Fitting a minibinder to a PemK/MazF family toxin

This site poses a problem of mixed chemistry. Greasy and aromatic side chains lie among charged residues and exposed backbone, so a binder has to cover the oily parts without burying polar groups that have no partner. The target is a type II toxin-antitoxin system PemK/MazF family toxin from Streptosporangiales, and the binder is a helical protein of 92 residues. Every structure and binding outcome here comes from computation, with no experiment behind it.

Target sequence: MPHPSDPPKRGEIYWVDHNPARGSEQAGMRPGVIISRDSFNSRMRVVVVATMTSQVKPSLTKVAVMLPRNQPLKKEGQILSFQIMTIDKARLGGYMGCLDKNQIEDLKESLRFVWDL

Starting binder: DEEERARERLLSMDEDEAAALLREHREEAKAQFEAKADELMKQGDLSPEETFARALAKVFDENAGNPDAQNAASLLILSSAEFDWVRREARR

Structure prediction before any mutation:
Amino acid sequence: MPHPSDPPKRGEIYWVDHNPARGSEQAGMRPGVIISRDSFNSRMRVVVVATMTSQVKPSLTKVAVMLPRNQPLKKEGQILSFQIMTIDKARLGGYMGCLDKNQIEDLKESLRFVWDL
Amino acid sequence: DEEERARERLLSMDEDEAAALLREHREEAKAQFEAKADELMKQGDLSPEETFARALAKVFDENAGNPDAQNAASLLILSSAEFDWVRREARR
Repeated sequence: MPHPSDPPKRGEIYWVDHNPARGSEQAGMRPGVIISRDSFNSRMRVVVVATMTSQVKPSLTKVAVMLPRNQPLKKEGQILSFQIMTIDKARLGGYMGCLDKNQIEDLKESLRFVWDL
Repeated sequence: DEEERARERLLSMDEDEAAALLREHREEAKAQFEAKADELMKQGDLSPEETFARALAKVFDENAGNPDAQNAASLLILSSAEFDWVRREARR
């Protein structure tokens, strides 16, 4: 089974503490996928993640990336290419899995569409 | 709360229109970043990496409470163009 990288690598999925100021048990831990480059992740204290949601909207074909169940997470979900955030590596929680090569290419295409990259 | 409102607004738009709006935020973030980085490079004391990090932090601080603007600032990391730009300018 794949294990987390140190430093984190693009495509790896972690629990992310989105609101550390709200108290520990009630903080919004949500899955996020690392989208910043491996070279950046190795040199800087921060990474960029894209938010993932299990509340799937299949009509979103350009601004989100569909993830089928068990690929890699148990529940189906979507990566929201318009909802990205820069976070301190210390806010990364448990490792959840990693995108495959095709999923990373889909994510790049979606990010390119949203942000004109 | 503000993040959820911003997300809901974007999700209610046509995807092409949403992208156009977000790209405007990207251009604004790029301009803010370049201004901050240029200001820091005039001081002449910082490495390219530190210049990039400080300029980006200033953009995040200026856009606190504005999720679309903060998302756009995060994009500067993804493109690497701004990181490469700082490295080139520091060498001149």

Each variant changes the running best, which at first is the starting binder.

We begin with L22Y+R26F, both in the binder's second helix. L22 rests against the target's F82, V114 and W115, while R26 lies on W115 and hydrogen bonds to the backbone of D116. If these changes are made, binding is likely to be far poorer. The model cannot place the variant reliably. Tyrosine may crowd the aromatic patch, and phenylalanine cannot make arginine's hydrogen bond, but either change could be responsible.

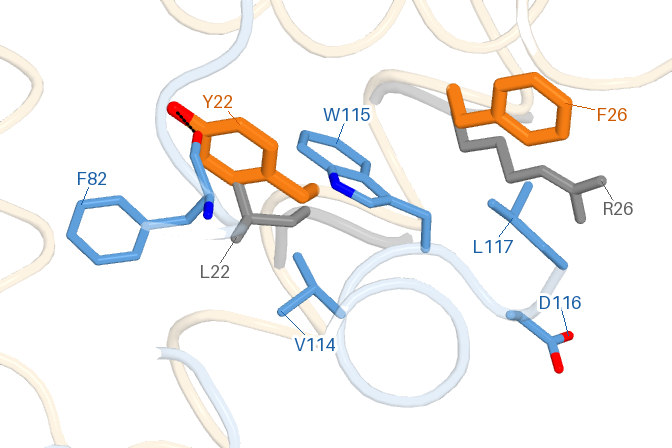
L22Y+R26F near the target's F82, V114, W115 and D116, with old side chains gray, new ones orange and target residues blue. Each close-up shows one of several predicted models, with close polar atoms joined by dashes; the text goes by what most predictions agree on, which may be fewer bonds.

S74W alters the fourth helix, where the serine sits against the target's I84 and M85 and hydrogen bonds to both the side chain and backbone of T86. The mutation severely compromises predicted affinity, leaving no trustworthy complex. Tryptophan removes the hydroxyl and probably cannot fit so close to the target's strand.

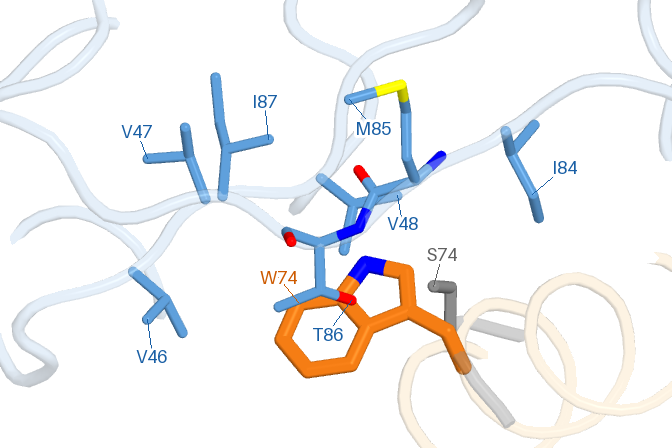
S74W laid onto the earlier design's pose, beside the target's I84, M85 and T86.

F52L, in the third helix, replaces a ring that only grazes the target's F40. The change is predicted to hurt binding badly, and the docking becomes uncertain. So light a contact does not explain the loss, though the ring may support the binder's own fold.

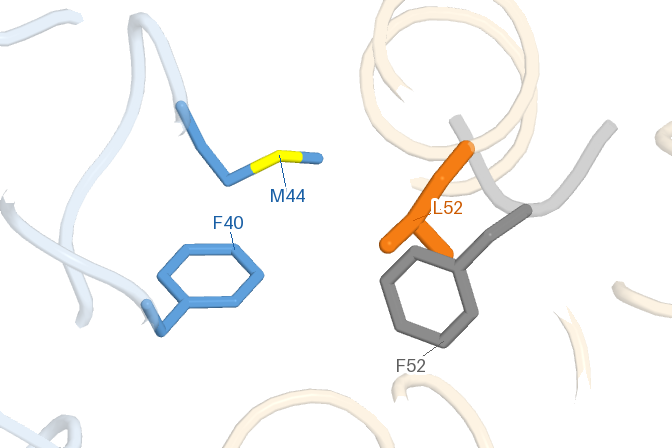
F52L with the target's F40 and M44.

In L11Y+E49Q, the first-helix leucine touches the target's F82, and the third-helix glutamate forms a salt bridge with its R43. This pair is expected to bind much more loosely, with no dependable arrangement. Glutamine gives up the charge pairing and tyrosine adds bulk, so both are suspects.

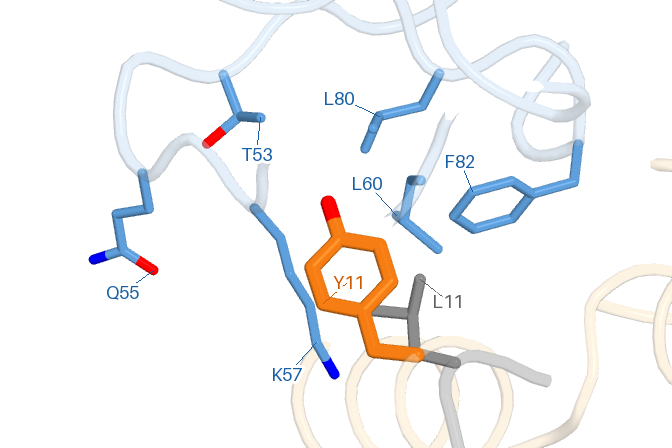
L11Y near the target's L60, L80 and F82.

N71E+L75F changes the fourth helix. N71 hydrogen bonds to the backbone of the target's F82, L75 touches its L117, and both contact its I84 and W115. In the model, this variant binds far less strongly than the running best and finds no convincing position. A negative charge beside greasy residues could be costly, as could the larger ring.

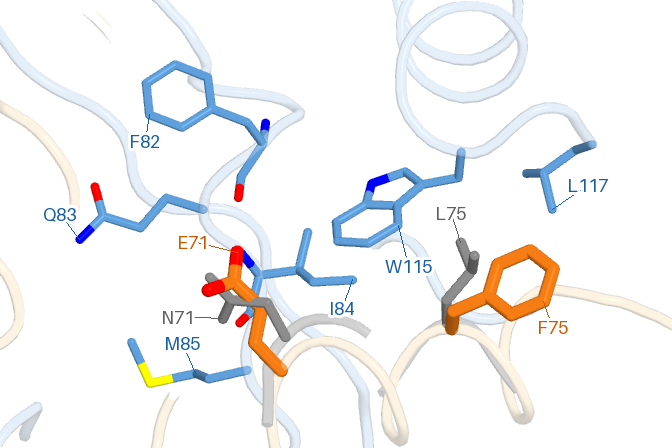
N71E+L75F near the target's F82, I84, W115 and L117.

E49D+N71R revisits the salt bridge to the target's R43 and the hydrogen bond to its F82 backbone. With both changes, binding is likely to be better. D49 keeps the salt bridge and adds contact with the target's M44. R71 keeps the hydrogen bond and the contact with W115, while the binder's L22 loses touch with the target's V114. Preserving both polar links may help, although neither change can take the credit alone. This becomes the running best.

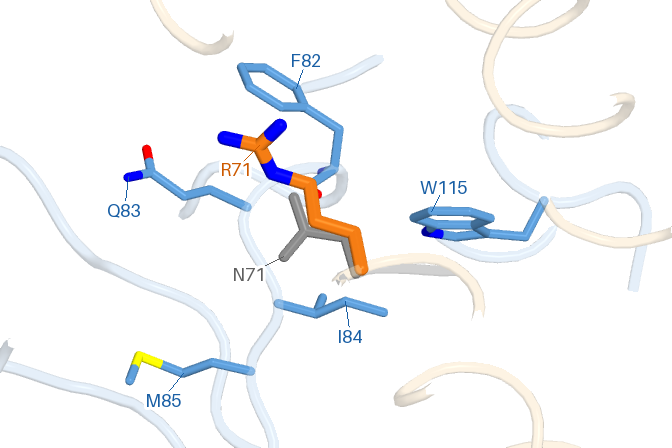
N71R with the target's F82, I84 and W115.

E3R+R7L moves to the first helix, where E3 brushes the target's Q83 and R7 lies against it and hydrogen bonds to it. The double mutation sharply reduces predicted affinity, and the complex is no longer well defined. Leucine cannot supply that hydrogen bond, but the charge reversal at position 3 might also matter.

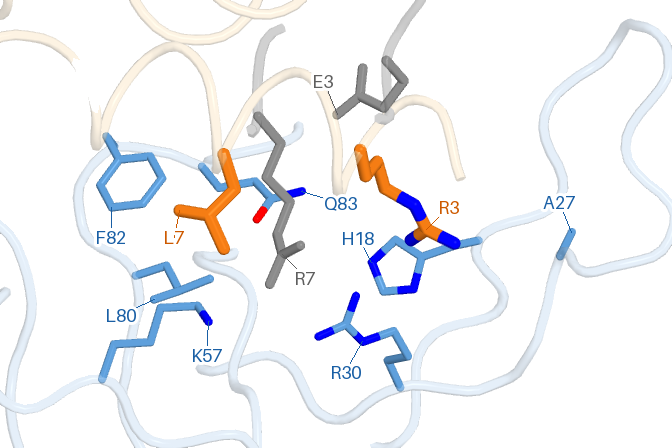
E3R+R7L near the target's R30, F82 and Q83.

E3R alone replaces just the glutamate that skims the target's Q83. The change greatly hurts modelled binding, again with no reliable placement, so it is enough to cause a large loss without R7L. The faint contact offers little explanation. Repulsion from the target's nearby R22 is one possibility.

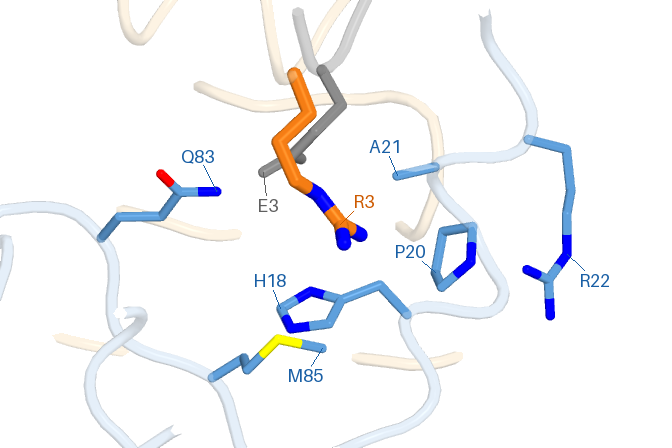
E3R near the target's H18, R22 and Q83.

I77E+S79Y involves a fourth-helix isoleucine nestled against the target's F40, V48 and T86, and a loop serine at the fringe of its R37. The variant is predicted to bind far more loosely, and its position is unresolved. Burying a carboxylate in a largely greasy spot seems the likelier problem, though the tyrosine may contribute.

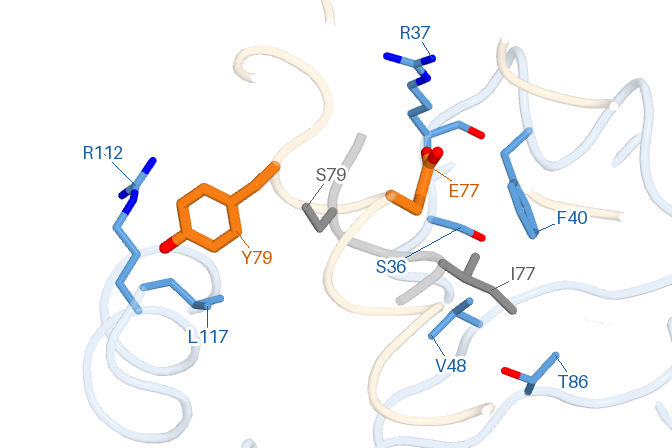
I77E+S79Y near the target's R37, F40, V48 and T86.

L22I+L78V swaps two binder leucines, one touching the target's F82 and W115, the other its I35, S36 and V48. The computed binding is much weaker than that of the running best, with no credible docking. Both replacements remain greasy, but they branch closer to the backbone, which may spoil the fit or weaken their helices.

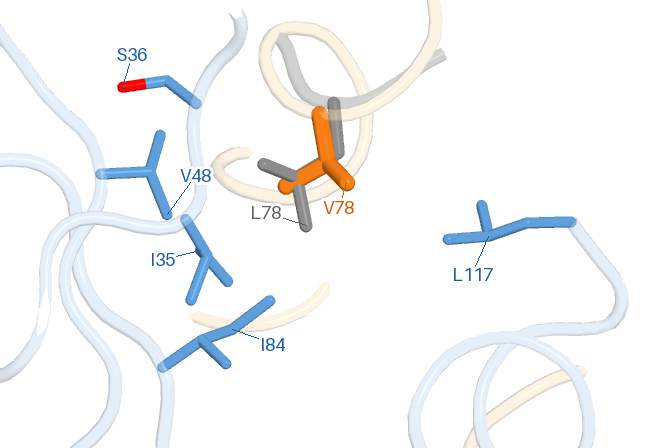
L78V with the target's I35, S36 and V48.

A72G removes a fourth-helix methyl group that scarcely reaches the target's W115. If it is made, binding is likely to be comparable. Glycine has no lasting contact with the target, and other contacts shuffle: the binder's R71 trades W115 for I84, and its R26 loses the hydrogen bond to D116. The methyl seems to add little, and the change is not kept.

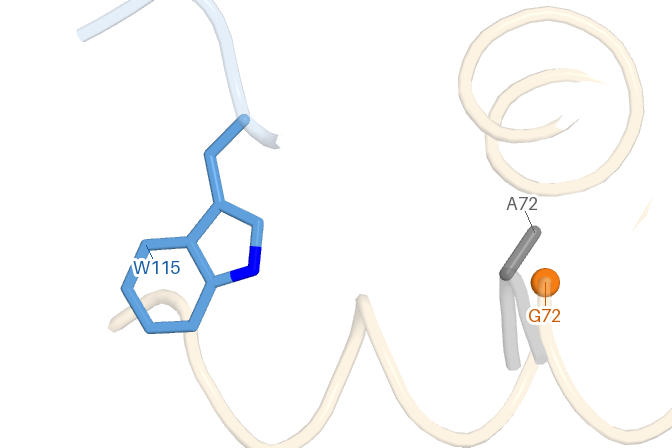
A72G beside the target's W115.

In D1S+L75S, the binder's first residue forms a salt bridge with the target's R22, and its L75 touches the target's I84, W115 and L117. The double mutation greatly boosts predicted affinity. S1 makes no persistent contact, and S75 touches only W115. Elsewhere, the binder's R26 gains contact with W115 and its R71 with Q83, while its R7 loses the hydrogen bond to Q83. The contacts do not readily explain so large a gain. A smaller residue at 75 may let the helix settle better, but its effect is not separated from that of D1S. Both are carried forward.

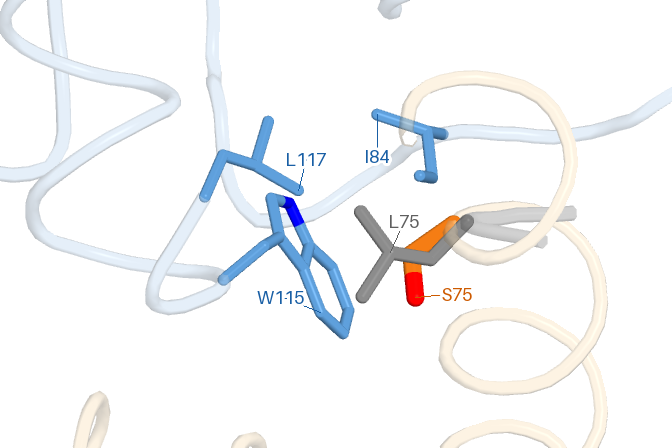
L75S with the target's I84, W115 and L117.

R71L replaces a binder arginine that now lies against the target's Q83, I84 and W115. The change is predicted to help binding. Leucine keeps those same neighbours, while the binder's D49 regains contact with the target's M44 and its L78 loses contact with S36. Leucine probably covers this mostly greasy surface without the cost of burying a charge. This is the new running best.

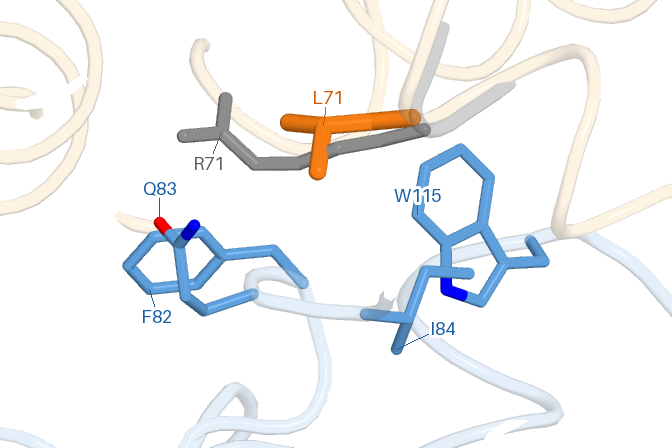
R71L with the target's Q83, I84 and W115.

E3R returns on this background, where the glutamate lightly touches the target's R22. The variant is expected to bind much more loosely, and the model cannot settle on a complex. That matches the other variants carrying E3R, and suggests that a positive charge is unwelcome near this target arginine.

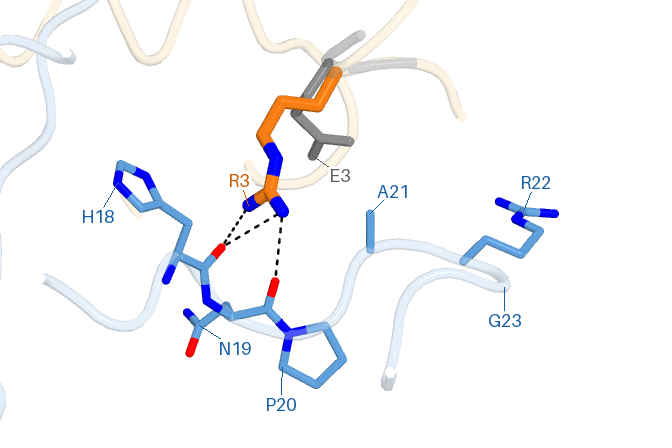
E3R near the target's P20, A21 and R22.

D16M replaces a second-helix aspartate that forms a salt bridge with the target's K62. The variant is predicted to bind about as strongly as the running best. Methionine loses the bridge and leans on the target's F113, perhaps an even trade. The aspartate stays.

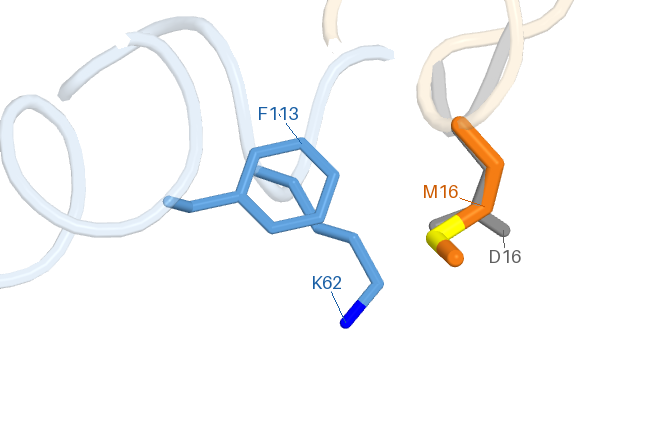
D16M with the target's K62 and F113.

In R7L+L71R, the binder's R7 touches the target's F82 and Q83, close to the like charge of its R30, and L71 covers its Q83, I84 and W115. If both are changed, binding is likely to be far poorer, with no dependable placement. Restoring R71 undoes an earlier gain, but designs with that arginine have docked well, so R7L probably adds to the damage despite removing a possible repulsion.

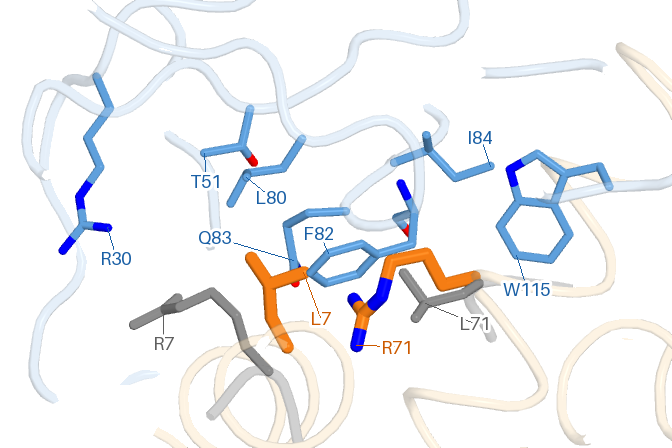
R7L+L71R laid onto the earlier design's pose, near the target's R30, F82, Q83 and W115.

The best design overall is D1S+E49D+N71L+L75S. It is predicted to bind far better than the start, with a confidently modelled interface.

Final binder: SEEERARERLLSMDEDEAAALLREHREEAKAQFEAKADELMKQGDLSPDETFARALAKVFDENAGNPDAQLAASSLILSSAEFDWVRREARR

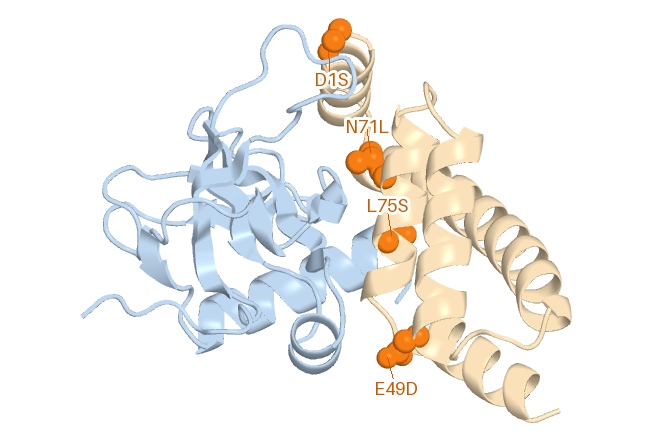
The final complex, with the target pale blue, the binder pale orange and side chains that differ from the start as orange spheres.

The predictions favor a close greasy fit with well-placed polar anchors. Binder leucines at 10, 11, 22 and 71 cover the target's patch around F82, I84 and W115, with leucine preferred to arginine at 71. The binder's I77 and L78 cover the target's I35, F40 and V48, and its F52 is worth keeping despite its modest contact. Small serines suit 74, which hydrogen bonds to the target's T86, and apparently 75, though that change came paired with D1S.

Among the polar contacts, the predictions favor keeping an acid at 49 opposite the target's R43. The binder's E15 and R23 hydrogen bond to the target's backbone at T61 to V63 and at F113 and V114, but neither was varied. Positions 16 and 72 show some tolerance. The clearest things to avoid are arginine at 3, tryptophan at 74 and leucine at 52. Paired changes also counsel against adding aromatic bulk around the target's F82 and W115, reshaping the leucines at 22 and 78, putting a charge at 77, or giving up the arginine at 7.